# Minibinder mutations against a Cytophagales thiamine-binding protein domain-containing protein

Target sequence, possibly a single domain of the protein: MHQINLGIQVVPIAAADQGYPIIDECIALIQKSGISYTVTPFETVLEGNYKEIMSLVHDIYERANTLSPETVINIRIHSKQNKDVVAKDKTDKF

Starting minibinder: SRELEQSVRNRSKAFLRNVERHVKELDDDEAKDLRKFAKEFVKDLKKAAKNPKLFDKIEKKYLKKVKKFPEFEEMVGIHARQLKRFAELA

A model of the two together, with the target as the first chain:
């Protein structure tokens, strides 16, 4: 199974002072997972095996739902049928 | 599976990197104890990559042992749980 890129953005719908702490906890889950990631202003891009990434996404969902009364989670997946998606190939040209 | 074994190798490297960062704040005896804990945990995770039934036993064992190193309790839980889930999907 080939490597993917998955963009994830957690958007807590909570009191104004609660949003960033909730997002920070989700990023900490990613940091502690050992999965390759890049934080951007809009989303965190995960790079790796689909099934492993979705195991992490499950934990992110559960943590966000524990901390926030309402959450929107945006997920985008870049997948190729027969080869790895490599985030460095998209960014190193610049 | 090969994908699970690679995941365990990658997570083991990340875990050990966090341990070496943290030992800088510890005395020599505490650092030795934490490194021993981490080496044993990584070794058992690698065994479980080849026999996934072991993940439940490993989770129970190391969540108990990690209480001596509370800074690592959540990370041990995350690795054991996420690797078990990966093995179940594979």
């Amino acid at each position: 199974m080939h490597q993917i890129n998955l963009g994830i953005q957690v958007v807590p719908i909570a009191a104004a002072d609660q949003g960033y702490p909730i997002i920070d906890e989700c990023i900490a889950l990613i940091q502690k997972s050992g999965i390759s990631y890049t934080v951007t202003p809009f989303e965190t891009v995960l790079e790796g095996n689909y099934k492993e990434i979705m195991s992490l996404v499950h934990d992110i969902y559960e943590r966000a739902n524990t901390l926030s009364p309402e959450t929107v989670i945006n997920i985008r997946i870049h997948s190729k049928q027969n080869k790895d998606v490599v985030a460095k190939d998209k960014t190193d040209k610049f | 599976s090969r994908e699970l074994e690679q995941s365990v190798r990658n997570r083991s490297k990340a875990f050990l990197r966090n341990v070496e960062r943290h030992v800088k704040e510890l005395d020599d005896d505490e650092a030795k104890d934490l490194r021993k804990f981490a080496k044993e945990f990584v070794k058992d995770l690698k065994k479980a990559a080849k026999n996934p039934k072991l993940f439940d036993k490993i989770e129970k064992k190391y969540l108990k042992k990690v209480k001596k190193f509370p800074e690592f309790e959540e990370m041990v839980g995350i690795h054991a749980r996420q690797l078990k889930r990966f093995a179940e999907l594979a």

All complexes here are computed models, and the binding outcomes drawn from them are predictions rather than measurements.

## 1. Ile78 to Leu

Ile78, in binder helix 4, rests against target Leu29 and Lys32. How does leucine compare?

The candidate ranks higher than the start and becomes the best design so far, which new candidates build on and are compared with. Leu78 touches the same partners, while binder Gln82 stops packing against target Ser55. These contacts do not explain the gain.

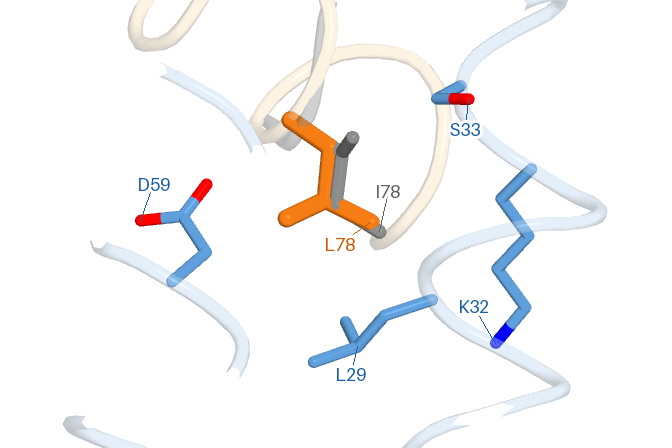
Ile78 to Leu, with the old side chain gray, the new one orange, and target Leu29, Lys32, Ser33 and Asp59 blue. Each close-up shows one of several predicted models, with close polar atoms joined by dashes; some don't hold up in repeat predictions, and the text doesn't count them.

## 2. Arg85 to His

Binder Arg85, in helix 4, hydrogen-bonds to target Ser55, touches His58 and forms a salt bridge with Asp59. What happens with histidine?

Predicted binding is much weaker, and no reliable complex emerges. Shorter and mostly neutral, histidine probably cannot maintain the salt bridge.

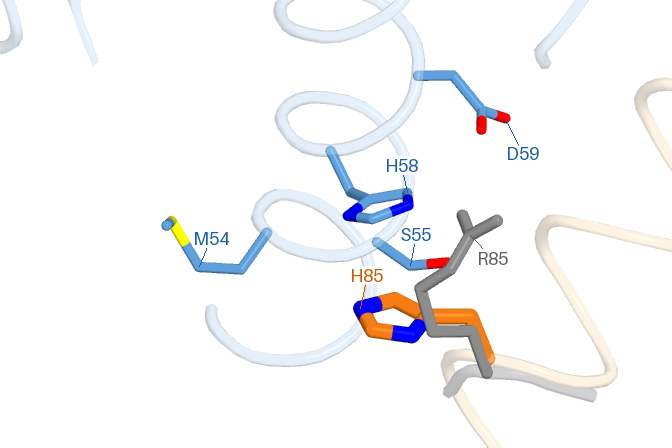
Arg85 to His, overlaid on the earlier pose near target Ser55, His58 and Asp59.

## 3. Ser7 to Asp

Ser7, in binder helix 1, hydrogen-bonds to target Glu52. How does aspartate fare?

It is predicted to be very damaging, leaving the binder's placement uncertain. The likely cause is repulsion between neighboring negative charges.

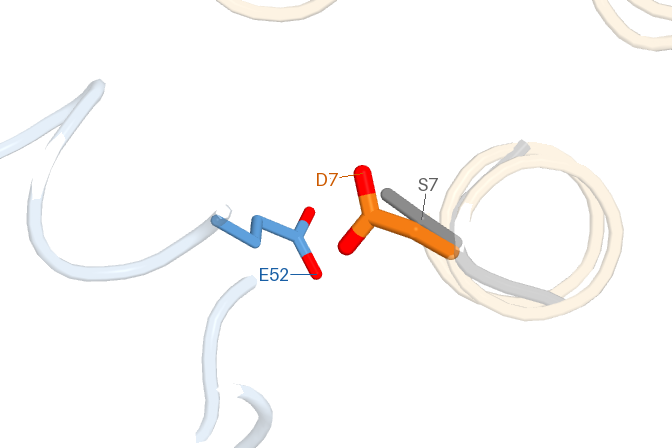
Ser7 to Asp, overlaid on the earlier pose beside target Glu52.

## 4. Glu74 to Gln

Binder Glu74, in helix 4, forms salt bridges with target Lys32 and Arg63. What does glutamine change?

The candidate ranks far lower and has no dependable pose. Glutamine keeps the size but removes the charge, suggesting that charge is what matters here.

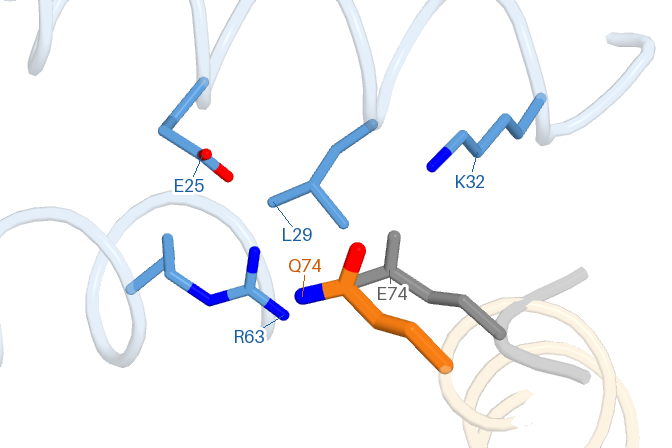
Glu74 to Gln, near target Lys32 and Arg63.

## 5. Gln82 to His

In binder helix 4, Gln82 touches target Leu56 and hydrogen-bonds to Asp59, while its backbone bonds to Ser55. What follows from histidine?

Predicted binding is weaker, with the arrangement of the complex in doubt. A rigid ring may reproduce the flexible amide's hydrogen bond poorly.

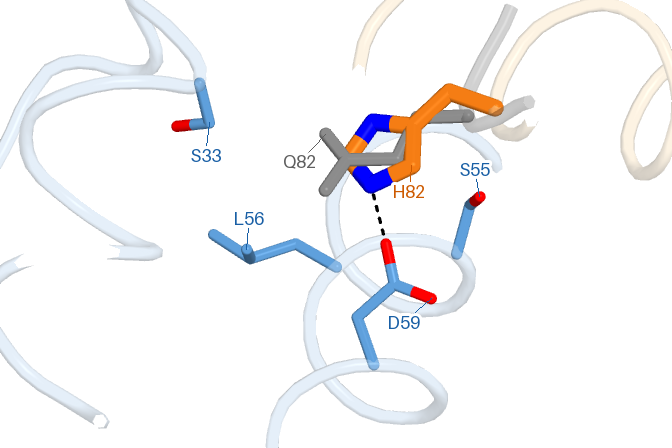
Gln82 to His, near target Ser55, Leu56 and Asp59.

## 6. Arg85 to Asn

Binder Arg85 reaches target Ser55, His58 and Asp59. How does a small, neutral amide perform there?

This mutation is predicted to be severely damaging, and the binder cannot be placed reliably. Like histidine, asparagine probably lacks the necessary reach and charge.

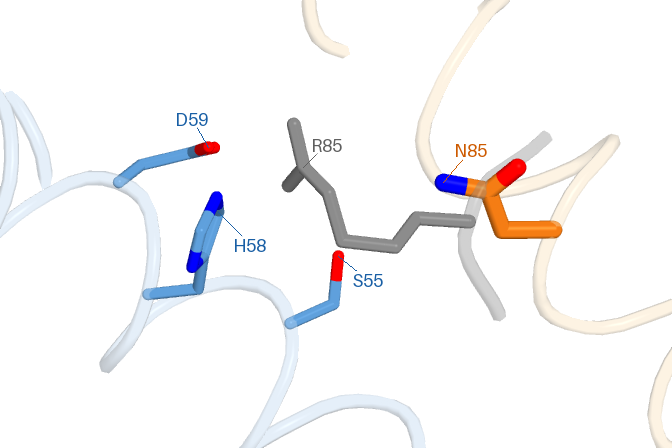
Arg85 to Asn, beside target Ser55, His58 and Asp59.

## 7. Glu3 to Gln

Glu3, in binder helix 1, hydrogen-bonds to target Asn49 and the backbone of Met1. What if it becomes glutamine?

The candidate ranks lower, and its pose is uncertain. A carboxylate may accept these bonds better than an amide, especially near the target's positive amino terminus.

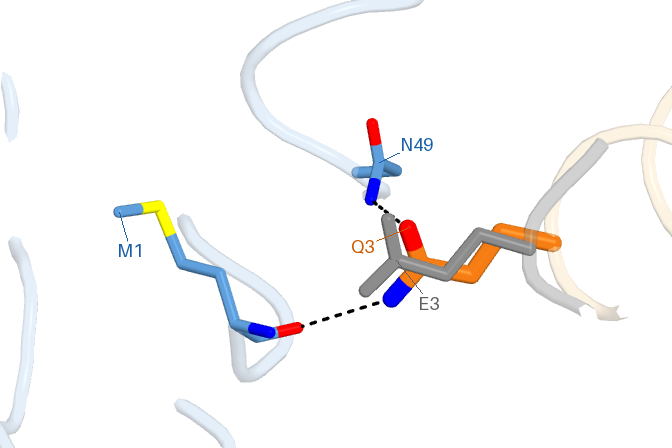
Glu3 to Gln, beside target Met1 and Asn49.

## 8. Phe86 to Ala

Binder Phe86, in helix 4, lies against target Asn49, Lys51 and Glu52. What is the effect of alanine?

Predicted binding is far weaker, with no trustworthy complex. A lone methyl group probably leaves the carbon stems of these target side chains uncovered.

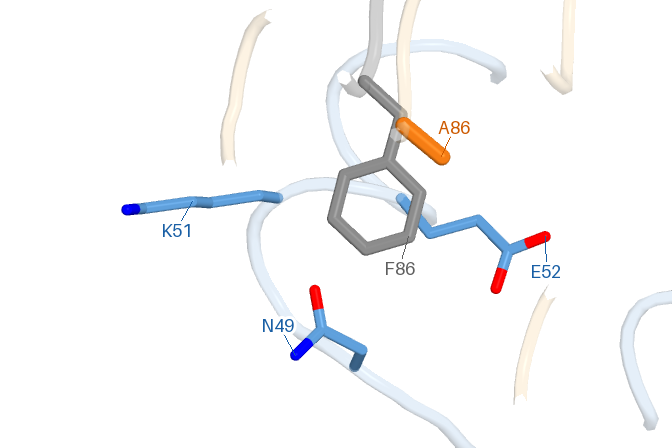
Phe86 to Ala, overlaid on the earlier pose near target Asn49, Lys51 and Glu52.

## 9. Gln82 to Asn

Binder Gln82 meets target Ser55, Leu56 and Asp59. How does the same amide fare on a shorter side chain?

It ranks much lower, without a well-defined pose. Losing one carbon plausibly pulls the amide away from target Asp59.

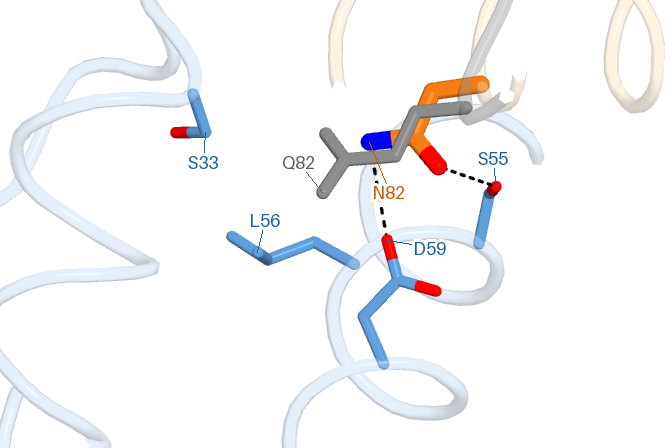
Gln82 to Asn, near target Ser55, Leu56 and Asp59.

## 10. Met75 to Asn

Met75, in binder helix 4, only grazes target Lys32. What does polar asparagine do?

The mutation is predicted to be tolerated, ranking about level with the best design so far, and is not carried forward. Asn75 settles against target Lys32, but that contact seems to contribute little.

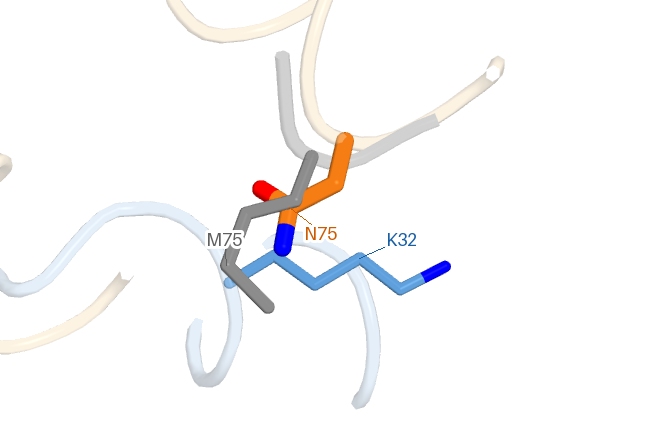
Met75 to Asn, beside target Lys32.

## 11. Glu74 to Ala

Binder Glu74 pairs with the positive charges of target Lys32 and Arg63. What happens when it is trimmed to alanine?

Predicted binding becomes much weaker, and the pose is unreliable. Together with the glutamine result, this points to a need for the salt bridges.

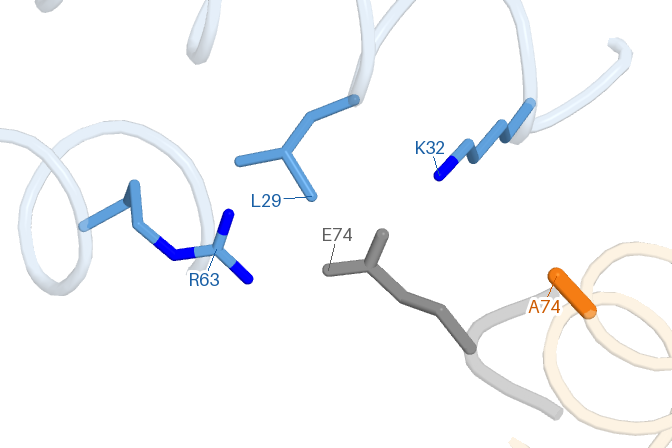
Glu74 to Ala, near target Leu29, Lys32 and Arg63.

## 12. Leu89 to Met

Near the end of binder helix 4, Leu89 touches target Lys51 and also forms a backbone hydrogen bond with it. How does methionine compare?

The mutation is predicted to be advantageous and joins Leu78 in the best design so far. Met89 keeps both interactions and also reaches target Met54 and Ser55. Its longer, unbranched chain probably covers more nonpolar surface.

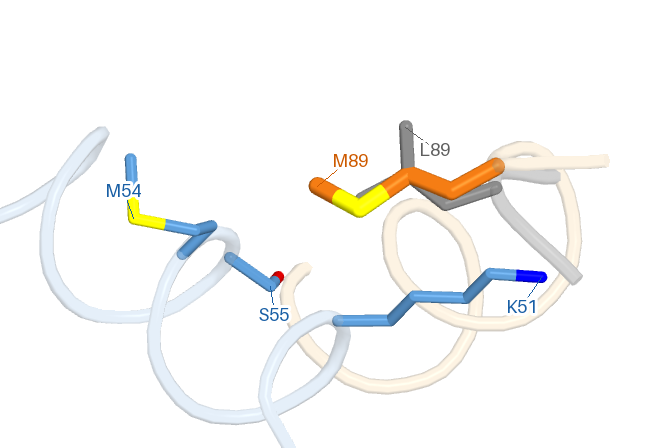
Leu89 to Met, beside target Lys51, Met54 and Ser55.

## 13. Arg11 to Tyr

Arg11, in binder helix 1, lies against target Ser33, hydrogen-bonds to its backbone and forms a salt bridge with Glu52. What does tyrosine bring?

The candidate ranks far lower, and its placement is unclear. Tyrosine can donate a hydrogen bond but carries no charge, so the missing salt bridge is a likely cause.

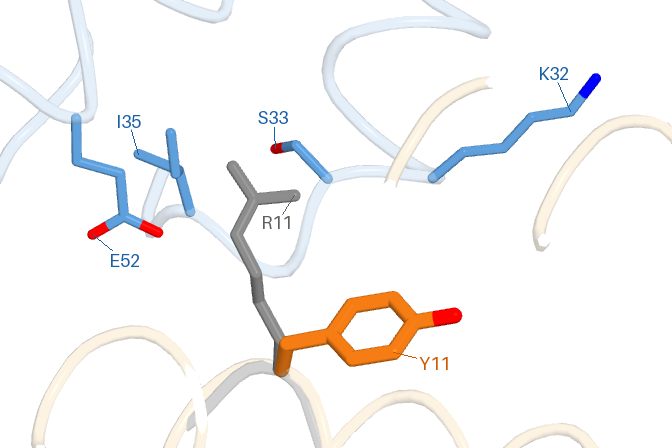
Arg11 to Tyr, overlaid on the earlier pose near target Ser33 and Glu52.

## 14. Met89 to Glu

Binder Met89 contacts target Lys51, Met54 and Ser55. How does glutamate fare beside that lysine?

It is predicted to be highly damaging, and no convincing complex results. The cost of putting a charge against target Met54 may outweigh any attraction to Lys51.

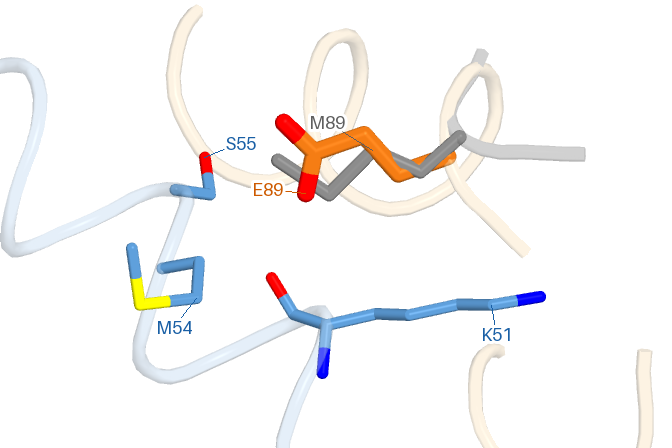
Met89 to Glu, overlaid on the earlier pose near target Lys51, Met54 and Ser55.

## 15. Gln82 to Tyr

Binder Gln82 touches target Leu56 and bonds to Ser55 and Asp59. What comes of a large aromatic side chain?

Predicted binding is much weaker. Tyr82 still hydrogen-bonds to target Asp59 and now reaches Ser33 and Ile35, and other binder residues add contacts too. However, its backbone bond to target Ser55 disappears, and binder Arg85 loses its hold on target His58 and the Ser55 backbone. The ring's bulk may displace interactions worth more than those gained.

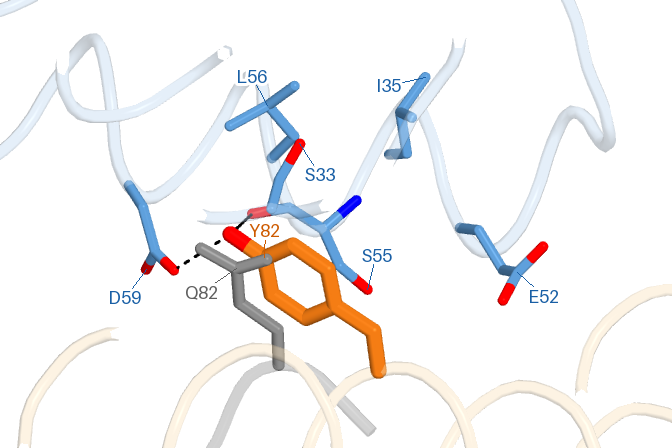
Gln82 to Tyr, among target Ser33, Ile35, Ser55, Leu56 and Asp59.

## 16. Glu3 to Arg

Binder Glu3 now rests against target Met1, while hydrogen-bonding to its backbone and to Asn49. What does reversing the charge do?

The candidate ranks much lower and lacks a reliable pose. Arginine's side chain donates hydrogen bonds instead of accepting them, and the target's amino terminus may repel it.

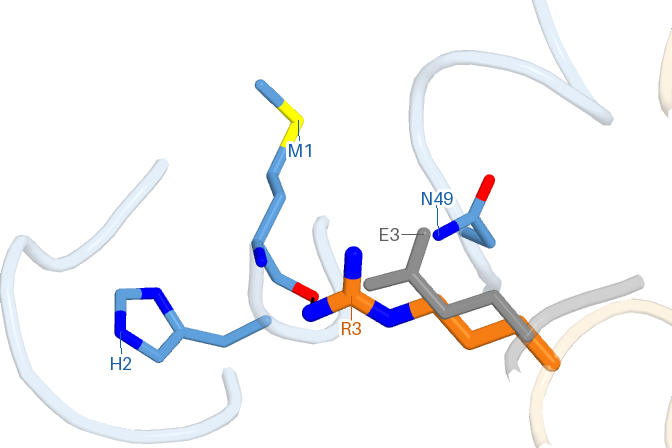
Glu3 to Arg, near target Met1, His2 and Asn49.

## 17. Gln82 to Asn

With Met89 in the binder, Gln82 still meets target Ser55, Leu56 and Asp59. How does asparagine perform in this setting?

It is again predicted to be very damaging, with the pose unresolved. The gain at binder position 89 apparently cannot offset the shorter reach.

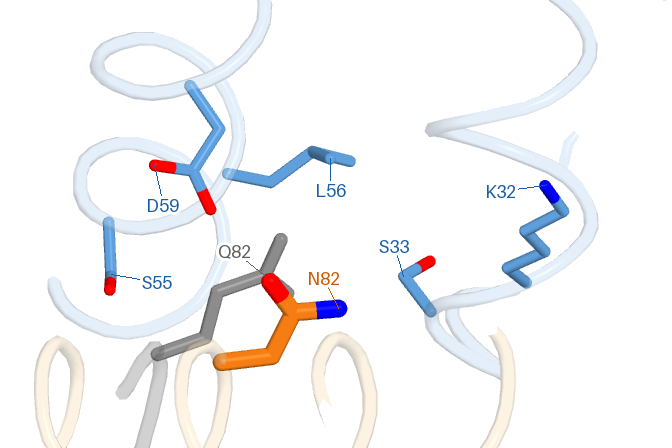
Gln82 to Asn, overlaid on the earlier pose near target Ser55, Leu56 and Asp59.

## 18. Phe86 to Met

The ring of binder Phe86 covers target Asn49, Lys51 and Glu52. What happens with methionine?

Predicted binding is much stronger, and Met86 enters the best design so far. It touches only target Lys51 and Glu52, while binder Arg11 gains packing against target Glu52, and binder Gln82 against target Ser55. A flexible chain may let its neighbors settle closer while filling space that alanine leaves empty.

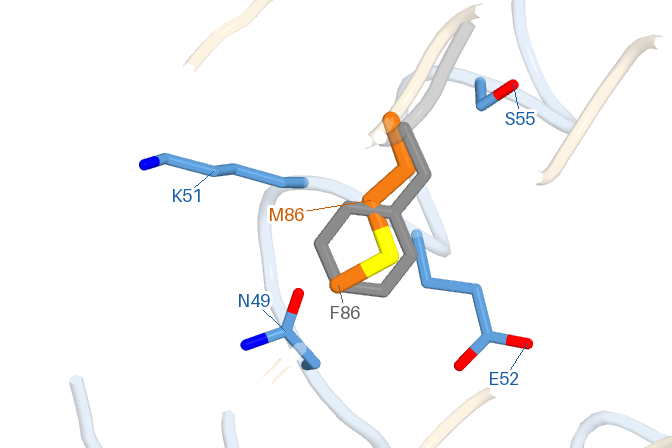
Phe86 to Met, near target Asn49, Lys51, Glu52 and Ser55.

## 19. Arg11 to Trp

Binder Arg11 now lies along target Ser33 and Glu52, retaining its hydrogen bond and salt bridge. How does tryptophan compare?

This candidate ranks far lower. Trp11 keeps only the packing against target Ser33. Nearby contacts shift: binder Gln6 gains a hydrogen bond to target Asn49, but binder Glu3 and Ser7 lose theirs to target Met1 and Glu52, respectively. As with tyrosine, a neutral ring seems unable to replace arginine's polar interactions.

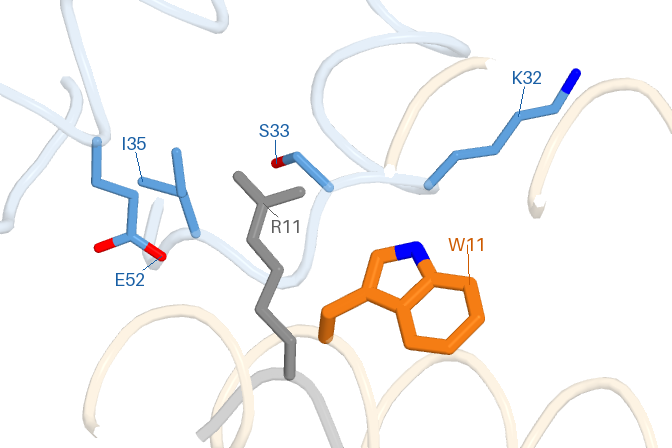
Arg11 to Trp, near target Ser33, Ile35 and Glu52.

## What the predictions favor

The best design overall combines Ile78 to Leu, Leu89 to Met and Phe86 to Met. It ranks far higher than the start, and its interface is modeled with confidence.

Final sequence: SRELEQSVRNRSKAFLRNVERHVKELDDDEAKDLRKFAKEFVKDLKKAAKNPKLFDKIEKKYLKKVKKFPEFEEMVGLHARQLKRMAEMA

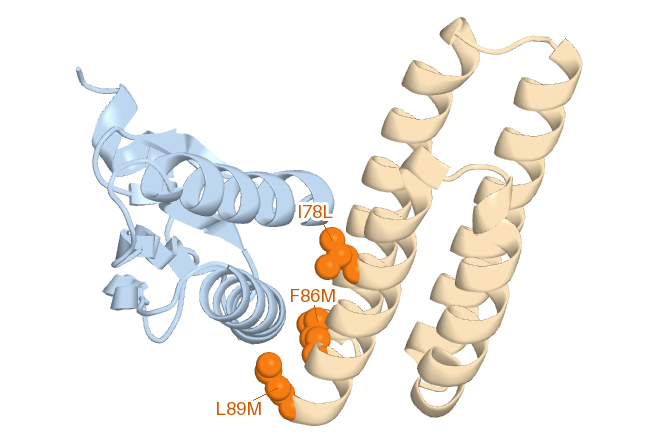
The final complex, with the target pale blue, the binder pale orange, and binder Leu78, Met86 and Met89 as orange spheres.

The predictions favor a binder whose helices 1 and 4 complement the target's charges. On helix 4, that means negative Glu74 facing target Lys32 and Arg63, with long, positive Arg85 and the amide of Gln82 both reaching target Asp59. On helix 1, it means Glu3 beside target Met1, Ser7 bonding to target Glu52, and Arg11 spanning target Ser33 and Glu52.

Around this polar network, the preferred binder side chains are nonpolar and of moderate bulk: Leu78 against target Leu29 and Lys32, Met86 over target Lys51 and Glu52, and Met89 extending to target Met54. Binder position 75 appears more permissive, though only asparagine is tested as a replacement.

The binder changes to avoid, by these predictions, are removing the charge at 3, 11, 74 or 85, placing an acid at 7 or 89, shrinking 86 to alanine, and giving 82 a shorter chain or a ring, even one that adds contacts.